Q: The target is a TfoX/Sxy family protein from Chitinophaga: MSSLSLTDRLRQLLAGIPGIEEKKMFGRTAFKLDGKLCITAGGGKLMCRIDPAMHAAYLQEEGCSEMLMRSKPVKGYIYVDEAVMPTKKTLERWVNLSIAFTRTVKK

The starting binder is a nanobody: QVQLVESGGGLVQAGGTLKLSCAASGSTSNIAGMAWYRQAPGKQRELVASILGGVDINYADSVKGRFTISKDNAENTLYLRMNSLKPEDTAVYYCKALSLTRYNDDEYWGQGTQVTVSS

Predicted structure:
């Protein structure tokens, strides 16, 4: 079990969910849900698309950090360190939060 | 919308150096990541180097130690400094940008710049 990469753990959890598409993105493995970016894995971290209203609250949690570009946070996107998700349950929480928000996104 | 314009390509002998530039314009405030890709004739387009979230830098194994990606935030310009060039680096090099907003995730590509490395 400890030999599974974060990417493989994520892939297993998303298996069988209709509308999930895996692709490479900027050296990470990205999963889109119905054509919308949902969650990625790489470098020992998830990058989660989450409810922007909860962005600040999630950043207070251990292992969560800002995604910054041009020195500004990208609201609604956070990194979560694999170390704070050692079990299936702890990983599933972030996966479910990302799926739930992504399903509200209109293209 | 985001426009990306690459420059700096050309013909260079093996062992040489080139510096590629990618100027971004338009709605650049939501750019969350930028990257260089390349495509040699008959091959799939492949990631060369990327910057995501300002600090998450990745390189393809084939270019590690030889290529350096960097970004000038004031000029919205992505760079790729390519040292110790090899004939197998010959390709069209494309700039890619990822724009992330609350509700949209859009990708933009440049038109590419040719790099040819002669033996």
């Amino acid at each position: 079990m400890s030999s599974l990469s974060l990417t493989d753990r994520l892939r297993q959890l998303l298996a069988g969910i209709p509308g999930i598409e895996e692709k490479k993105m900027f050296g990470r493995t990205a999963f889109k849900l119905d054509g919308k970016l949902c969650i990625t894995a790489g470098g020992g971290k998830l990058m989660c698309r989450i409810d922007p209203a909860m962005h600040a609250a999630y950043l207070q949690e251990e292992g969560c950090s800002e995604m910054l570009m041009r020195s500004k946070p990208v609201k609604g996107y956070i990194y979560v360190d694999e170390a704070v998700m050692p079990t299936k349950k702890t990983l599933e929480r972030w996966v479910n939060l990302s799926i739930a928000f992504t399903r509200t996104v209109k293209k | 919308q985001v426009q990306l314009v690459e420059s700096g390509g050309g013909l260079v002998q093996a062992g040489g150096t080139l510096k590629l530039s990618c100027a971004a314009s338009g709605s650049t405030s939501n750019i969350a990541g930028m990257a260089w890709y390349r495509q040699a004739p008959g091959k799939q387009r492949e990631l060369v180097a990327s910057i995501l979230g300002g600090v998450d830098i990745n390189y393809a194994d084939s270019v590690k130690g030889r290529f350096t990606i960097s970004k000038d935030n004031a000029e919205n310009t992505l760079y790729l400094r390519m040292n110790s060039l090899k004939p197998e680096d010959t390709a069209v090099y494309y700039c890619k940008a990822l724009s992330l907003t609350r509700y949209n995730d859009d990708e933009y590509w440049g038109q590419g710049t040719q790099v040819t490395v002669s033996s």

Where do they meet?

A: The site includes target loops around F26 and M67, and strand residues such as R28, R49 and Y77. Numbering is sequential along each chain, without an antibody scheme. All structures and binding effects here are predictions and may be mistaken.

Q: Up, down or flat: how does the binder's S50L and L100I pair affect binding?

A: Sharply down, by prediction, with no reliable pose. In the parent sequence, S50 touches target F26 and hydrogen-bonds to its backbone, while L100 nestles against target M67, V74 and Y77. Losing the hydroxyl or moving the branch point could be responsible.

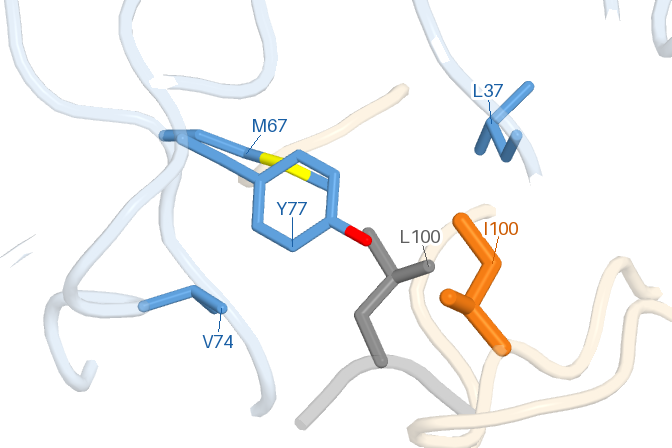
L100I beside target M67, V74 and Y77, with the old side chain gray, the new orange and the target blue. Throughout, dashed lines are the polar contacts of just the one model drawn; the discussion ignores those that don't recur across predictions.

Q: Could N104S in CDR3 give a tighter hold?

A: No, the predicted hold stays similar. Either side chain only grazes target R49 and Y77. Binder G53 and G54 lose backbone bonds to target L68, and binder D105 its salt bridge to target K32, apparently at little cost.

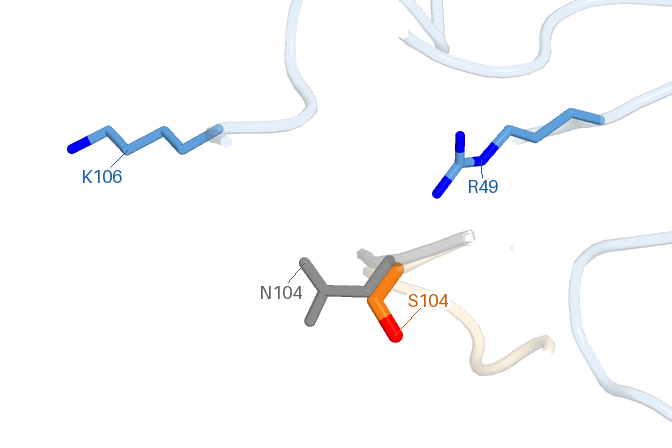
N104S near target R49 and K106.

Q: Does N104E push affinity up or down?

A: Neither direction, the prediction suggests. Glutamate stays just as peripheral, forming no salt bridge with target R49, and the same bonds disappear elsewhere.

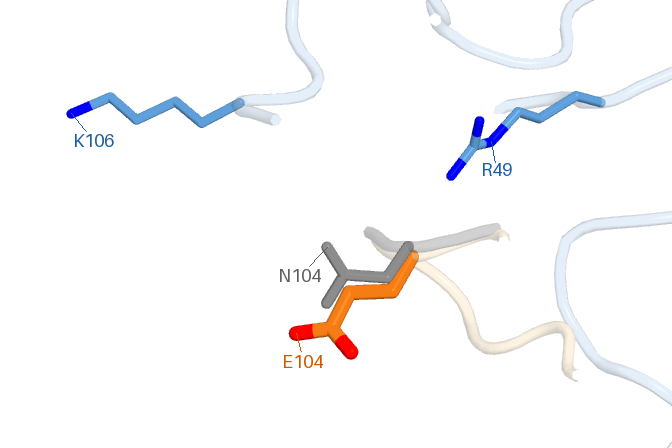
N104E near target R49 and K106.

Q: Is binding up, down or flat with A35Y in CDR1?

A: Far down, as modelled. Alanine rests against target F26, and the mutant has no dependable placement. There is probably no room for another ring.

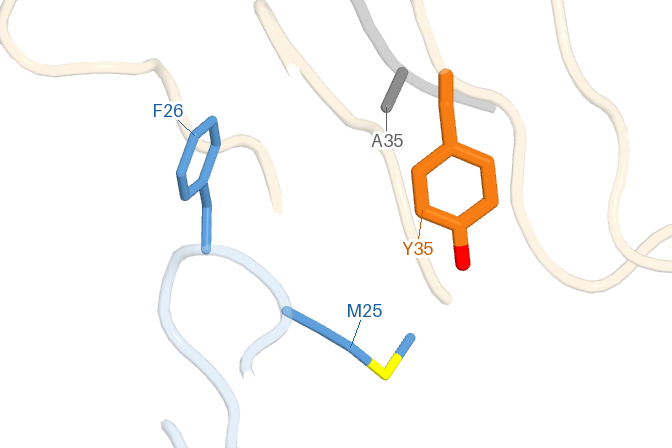
A35Y beside target M25 and F26.

Q: Could G33L with L100H tighten the grip?

A: No, a much looser grip is expected, and the pose is uncertain. Binder G33 skims target F26 and M69, so leucine may crowd them, while histidine brings polarity to L100's greasy patch. Either could hurt.

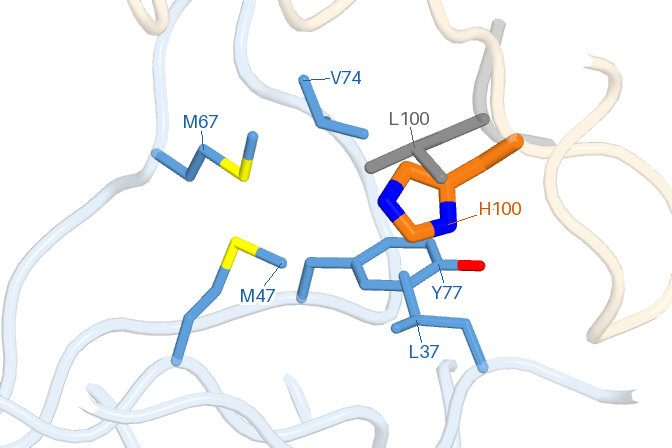
L100H laid onto the parent's pose, near target M67, V74 and Y77.

Q: Which way does L98E in CDR3 move affinity?

A: Steeply down, in the prediction. Leucine lies against target M25 and F26, where burying a charge is probably costly. No convincing complex emerges.

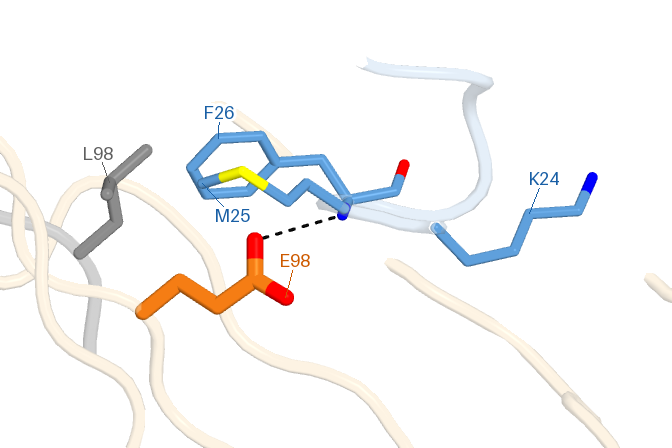
L98E beside target K24, M25 and F26.

Q: Up, down or flat for G53S in CDR2?

A: Flat, as computed. Glycine's backbone bond to target L68 gives way to a serine hydrogen bond to that same backbone, though neighbouring G54 loses its own. The trade looks even.

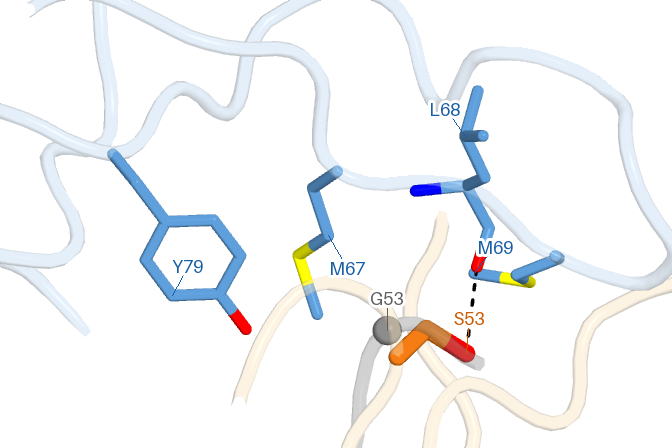
G53S beside target M67, L68 and M69.

Q: Might S50E strengthen the hold?

A: No, the predicted hold is far weaker, without a trustworthy pose. Glutamate likely brings too much bulk and charge to serine's niche against target F26.

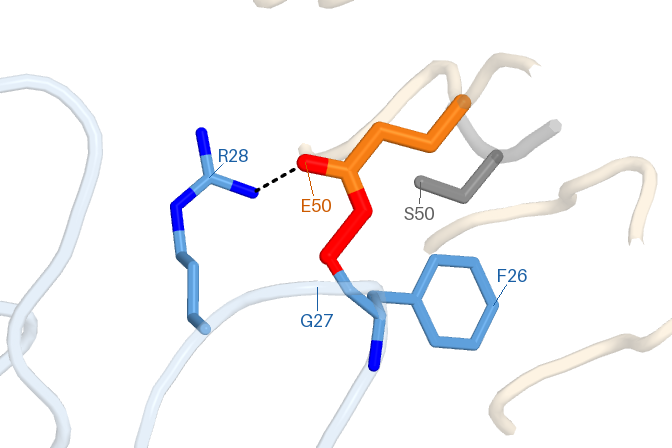
S50E beside target F26, G27 and R28.

Q: Do L98G and Y103S together raise or lower affinity?

A: They lower predicted affinity greatly, leaving the pose unresolved. Glycine removes the side chain covering target M25 and F26, whereas binder Y103 only brushes target R49, V105 and K106. That makes L98G suspect, but neither substitution is isolated.

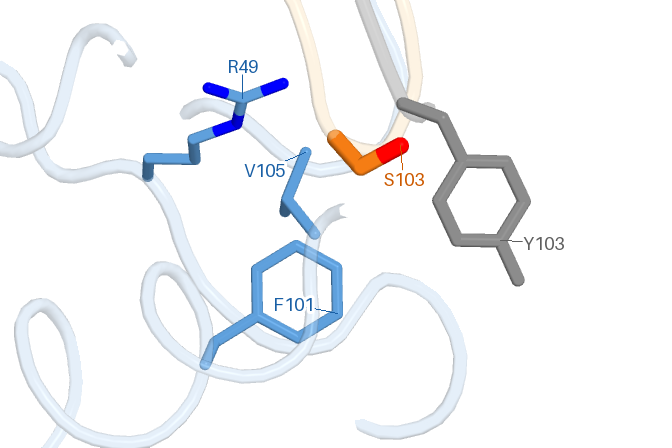
Y103S laid onto the parent's pose, near target R49, F101 and V105.

Q: G33F plus D56K: up, down or flat?

A: Far down, by prediction, with no settled pose. Lysine puts a positive charge where binder D56 forms a salt bridge with target R28, and phenylalanine adds bulk near target F26. Repulsion and crowding are both plausible.

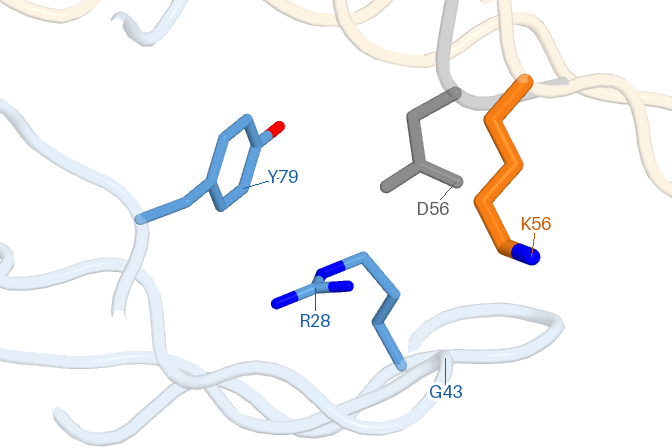
D56K near target R28 and Y79.

Q: Could R102P with N104S give a tighter hold?

A: Yes, a much tighter predicted hold. Proline keeps arginine's contact with target P52, adds target K75 and G76, and makes a backbone hydrogen bond to target R49. Binder Y103 now meets target F101, while S104 stays peripheral. The binder's G53 bond to L68 and D105 bridge to K32 are lost.

Since N104S alone changes little, proline probably drives the gain, perhaps by stiffening CDR3 in a suitable shape. This double mutant becomes the parent sequence.

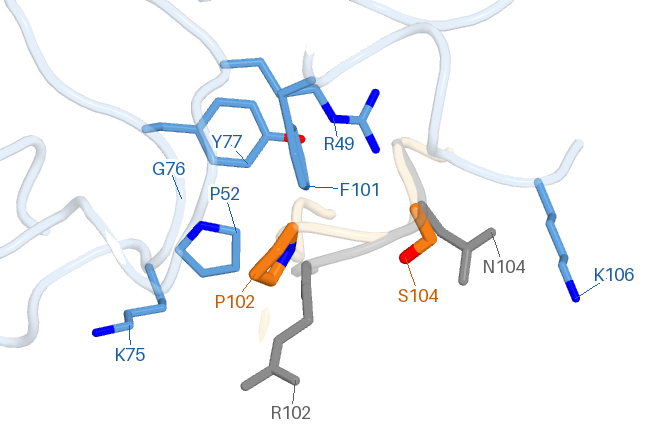
R102P and N104S near target R49, P52, K75, G76 and F101.

Q: Does A32L in CDR1 push affinity up or down?

A: Down, as modelled. Alanine touches target V74, whereas leucine reaches target M67 and M69. Binder L52 loses M67, and binder L100 trades V74 for target L37, suggesting that the added bulk displaces useful neighbours.

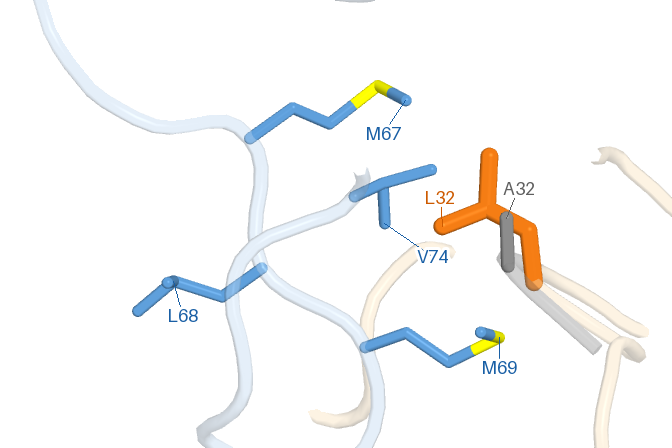
A32L among target M67, M69 and V74.

Q: Up, down or flat with L98I?

A: Flat, in the prediction. Isoleucine preserves the packing against target M25 and F26, and binder Y37 also reaches F26. Similar size and greasiness seem sufficient, and the parent sequence keeps leucine.

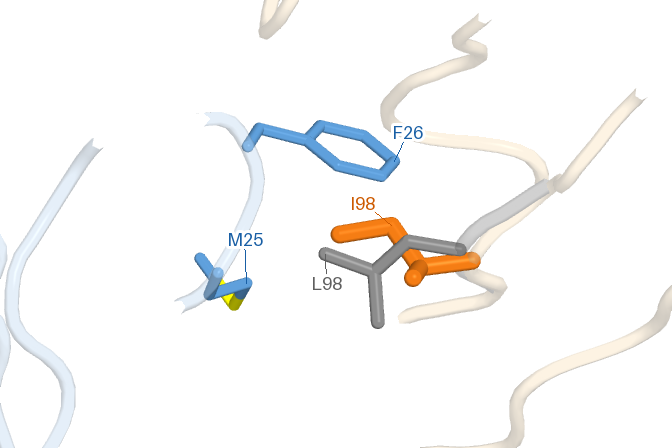
L98I beside target M25 and F26.

Q: Could G33Y improve the grip?

A: No, the computed grip is much looser. Unlike glycine, tyrosine presses against target F26 and hydrogen-bonds to its backbone. However, binder A35 and N58 lose their contacts with F26, and binder L98 loses target M25. The ring seems to disrupt more than it adds, consistent with both earlier mutants carrying bulk here.

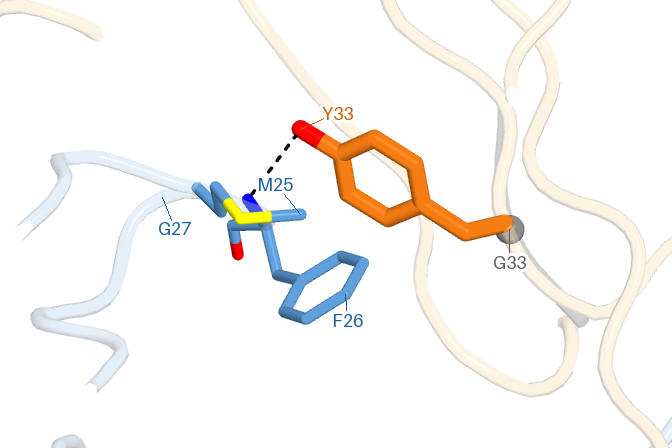
G33Y beside target M25, F26 and G27.

Q: Which way does D56E in CDR2 shift affinity?

A: Up, by prediction. Glutamate retains the salt bridge to target R28 and also lies against that residue, probably thanks to its extra methylene. The substitution joins the parent sequence.

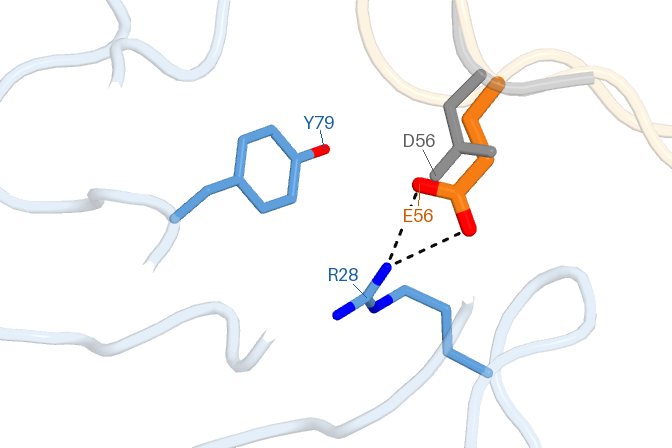
D56E near target R28 and Y79.

Q: L52Y with D105S: up, down or flat?

A: Sharply down, as computed. Tyrosine keeps leucine's contacts with target F26, R28 and M67 and adds M25. Serine still touches target L37, but gives up aspartate's bond to that backbone, its K36 contact and its R49 salt bridge. Binder E56, L100 and P102 also lose some packing. Crowding, lost polar anchoring or both could explain it.

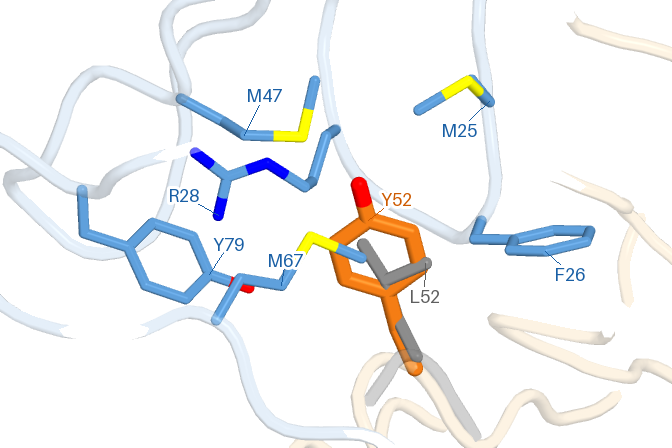
L52Y among target M25, F26, R28 and M67.

Q: Could T28I in CDR1 make the hold firmer?

A: No, the expected hold is about the same. In the current parent sequence, threonine only skims target R70, and isoleucine finds no lasting partner. Threonine stays.

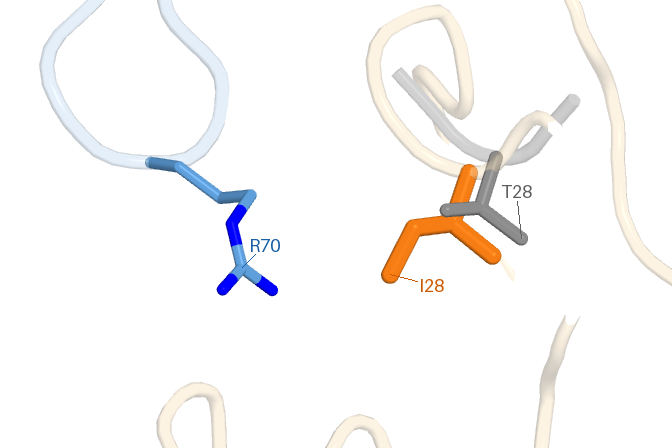
T28I near target R70.

Q: Does E56M send affinity up or down?

A: Down, in the model. Methionine touches target Y79 but gives up the packing and salt bridge with target R28. Binder L47 and L52 lose target F26, and L52 also loses R28. A greasy contact seems a poor replacement for the charge pair.

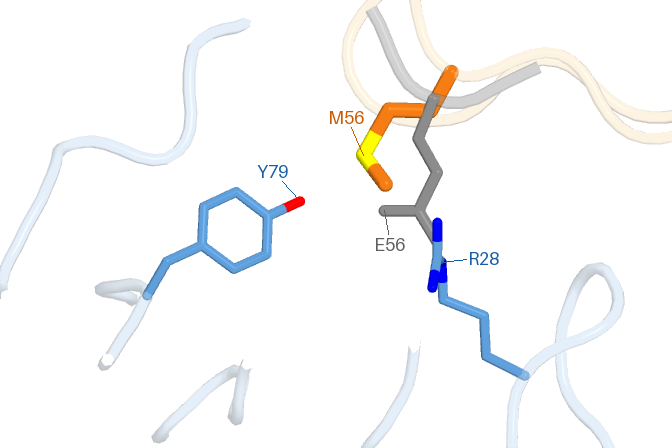
E56M near target R28 and Y79.

Q: Up, down or flat for L98P with P102S?

A: Far down, by prediction, with no credible pose. Proline at 98 may distort the backbone beside target M25 and F26, while serine may relax the loop lying against target P52, K75 and G76. Their effects cannot be separated.

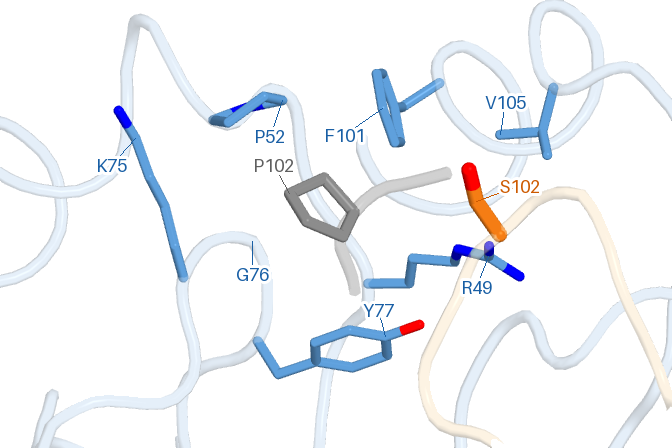
P102S laid onto the parent's pose, near target R49, P52, K75 and G76.

Q: Which design comes out best?

A: The one carrying D56E, R102P and N104S, predicted to bind far better than the start, with a confidently modelled interface: QVQLVESGGGLVQAGGTLKLSCAASGSTSNIAGMAWYRQAPGKQRELVASILGGVEINYADSVKGRFTISKDNAENTLYLRMNSLKPEDTAVYYCKALSLTPYSDDEYWGQGTQVTVSS

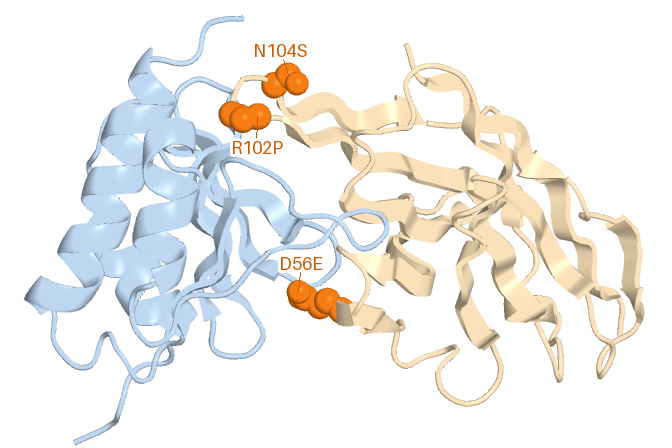
The whole final complex, with the target pale blue, the binder pale orange and the D56E, R102P and N104S side chains as orange spheres.

Q: What does this target want from a binder?

A: The predictions favor a snug pocket around target F26, with small binder residues at 33, 35 and 50, leucine at 52, and leucine or isoleucine at 98. Beside it, binder L100 covers target M67, V74 and Y77, with a small alanine at 32.

They also favor acids facing the target's arginines, binder E56 for R28 and probably D105 for R49, along with proline at 102 against target P52, K75 and G76. Binder positions 28, 53 and 104 appear tolerant of the substitutions tried. The predictions argue against bulk at 32, 33 or 35, negative charge at 50 or 98, and removing the acid at 56.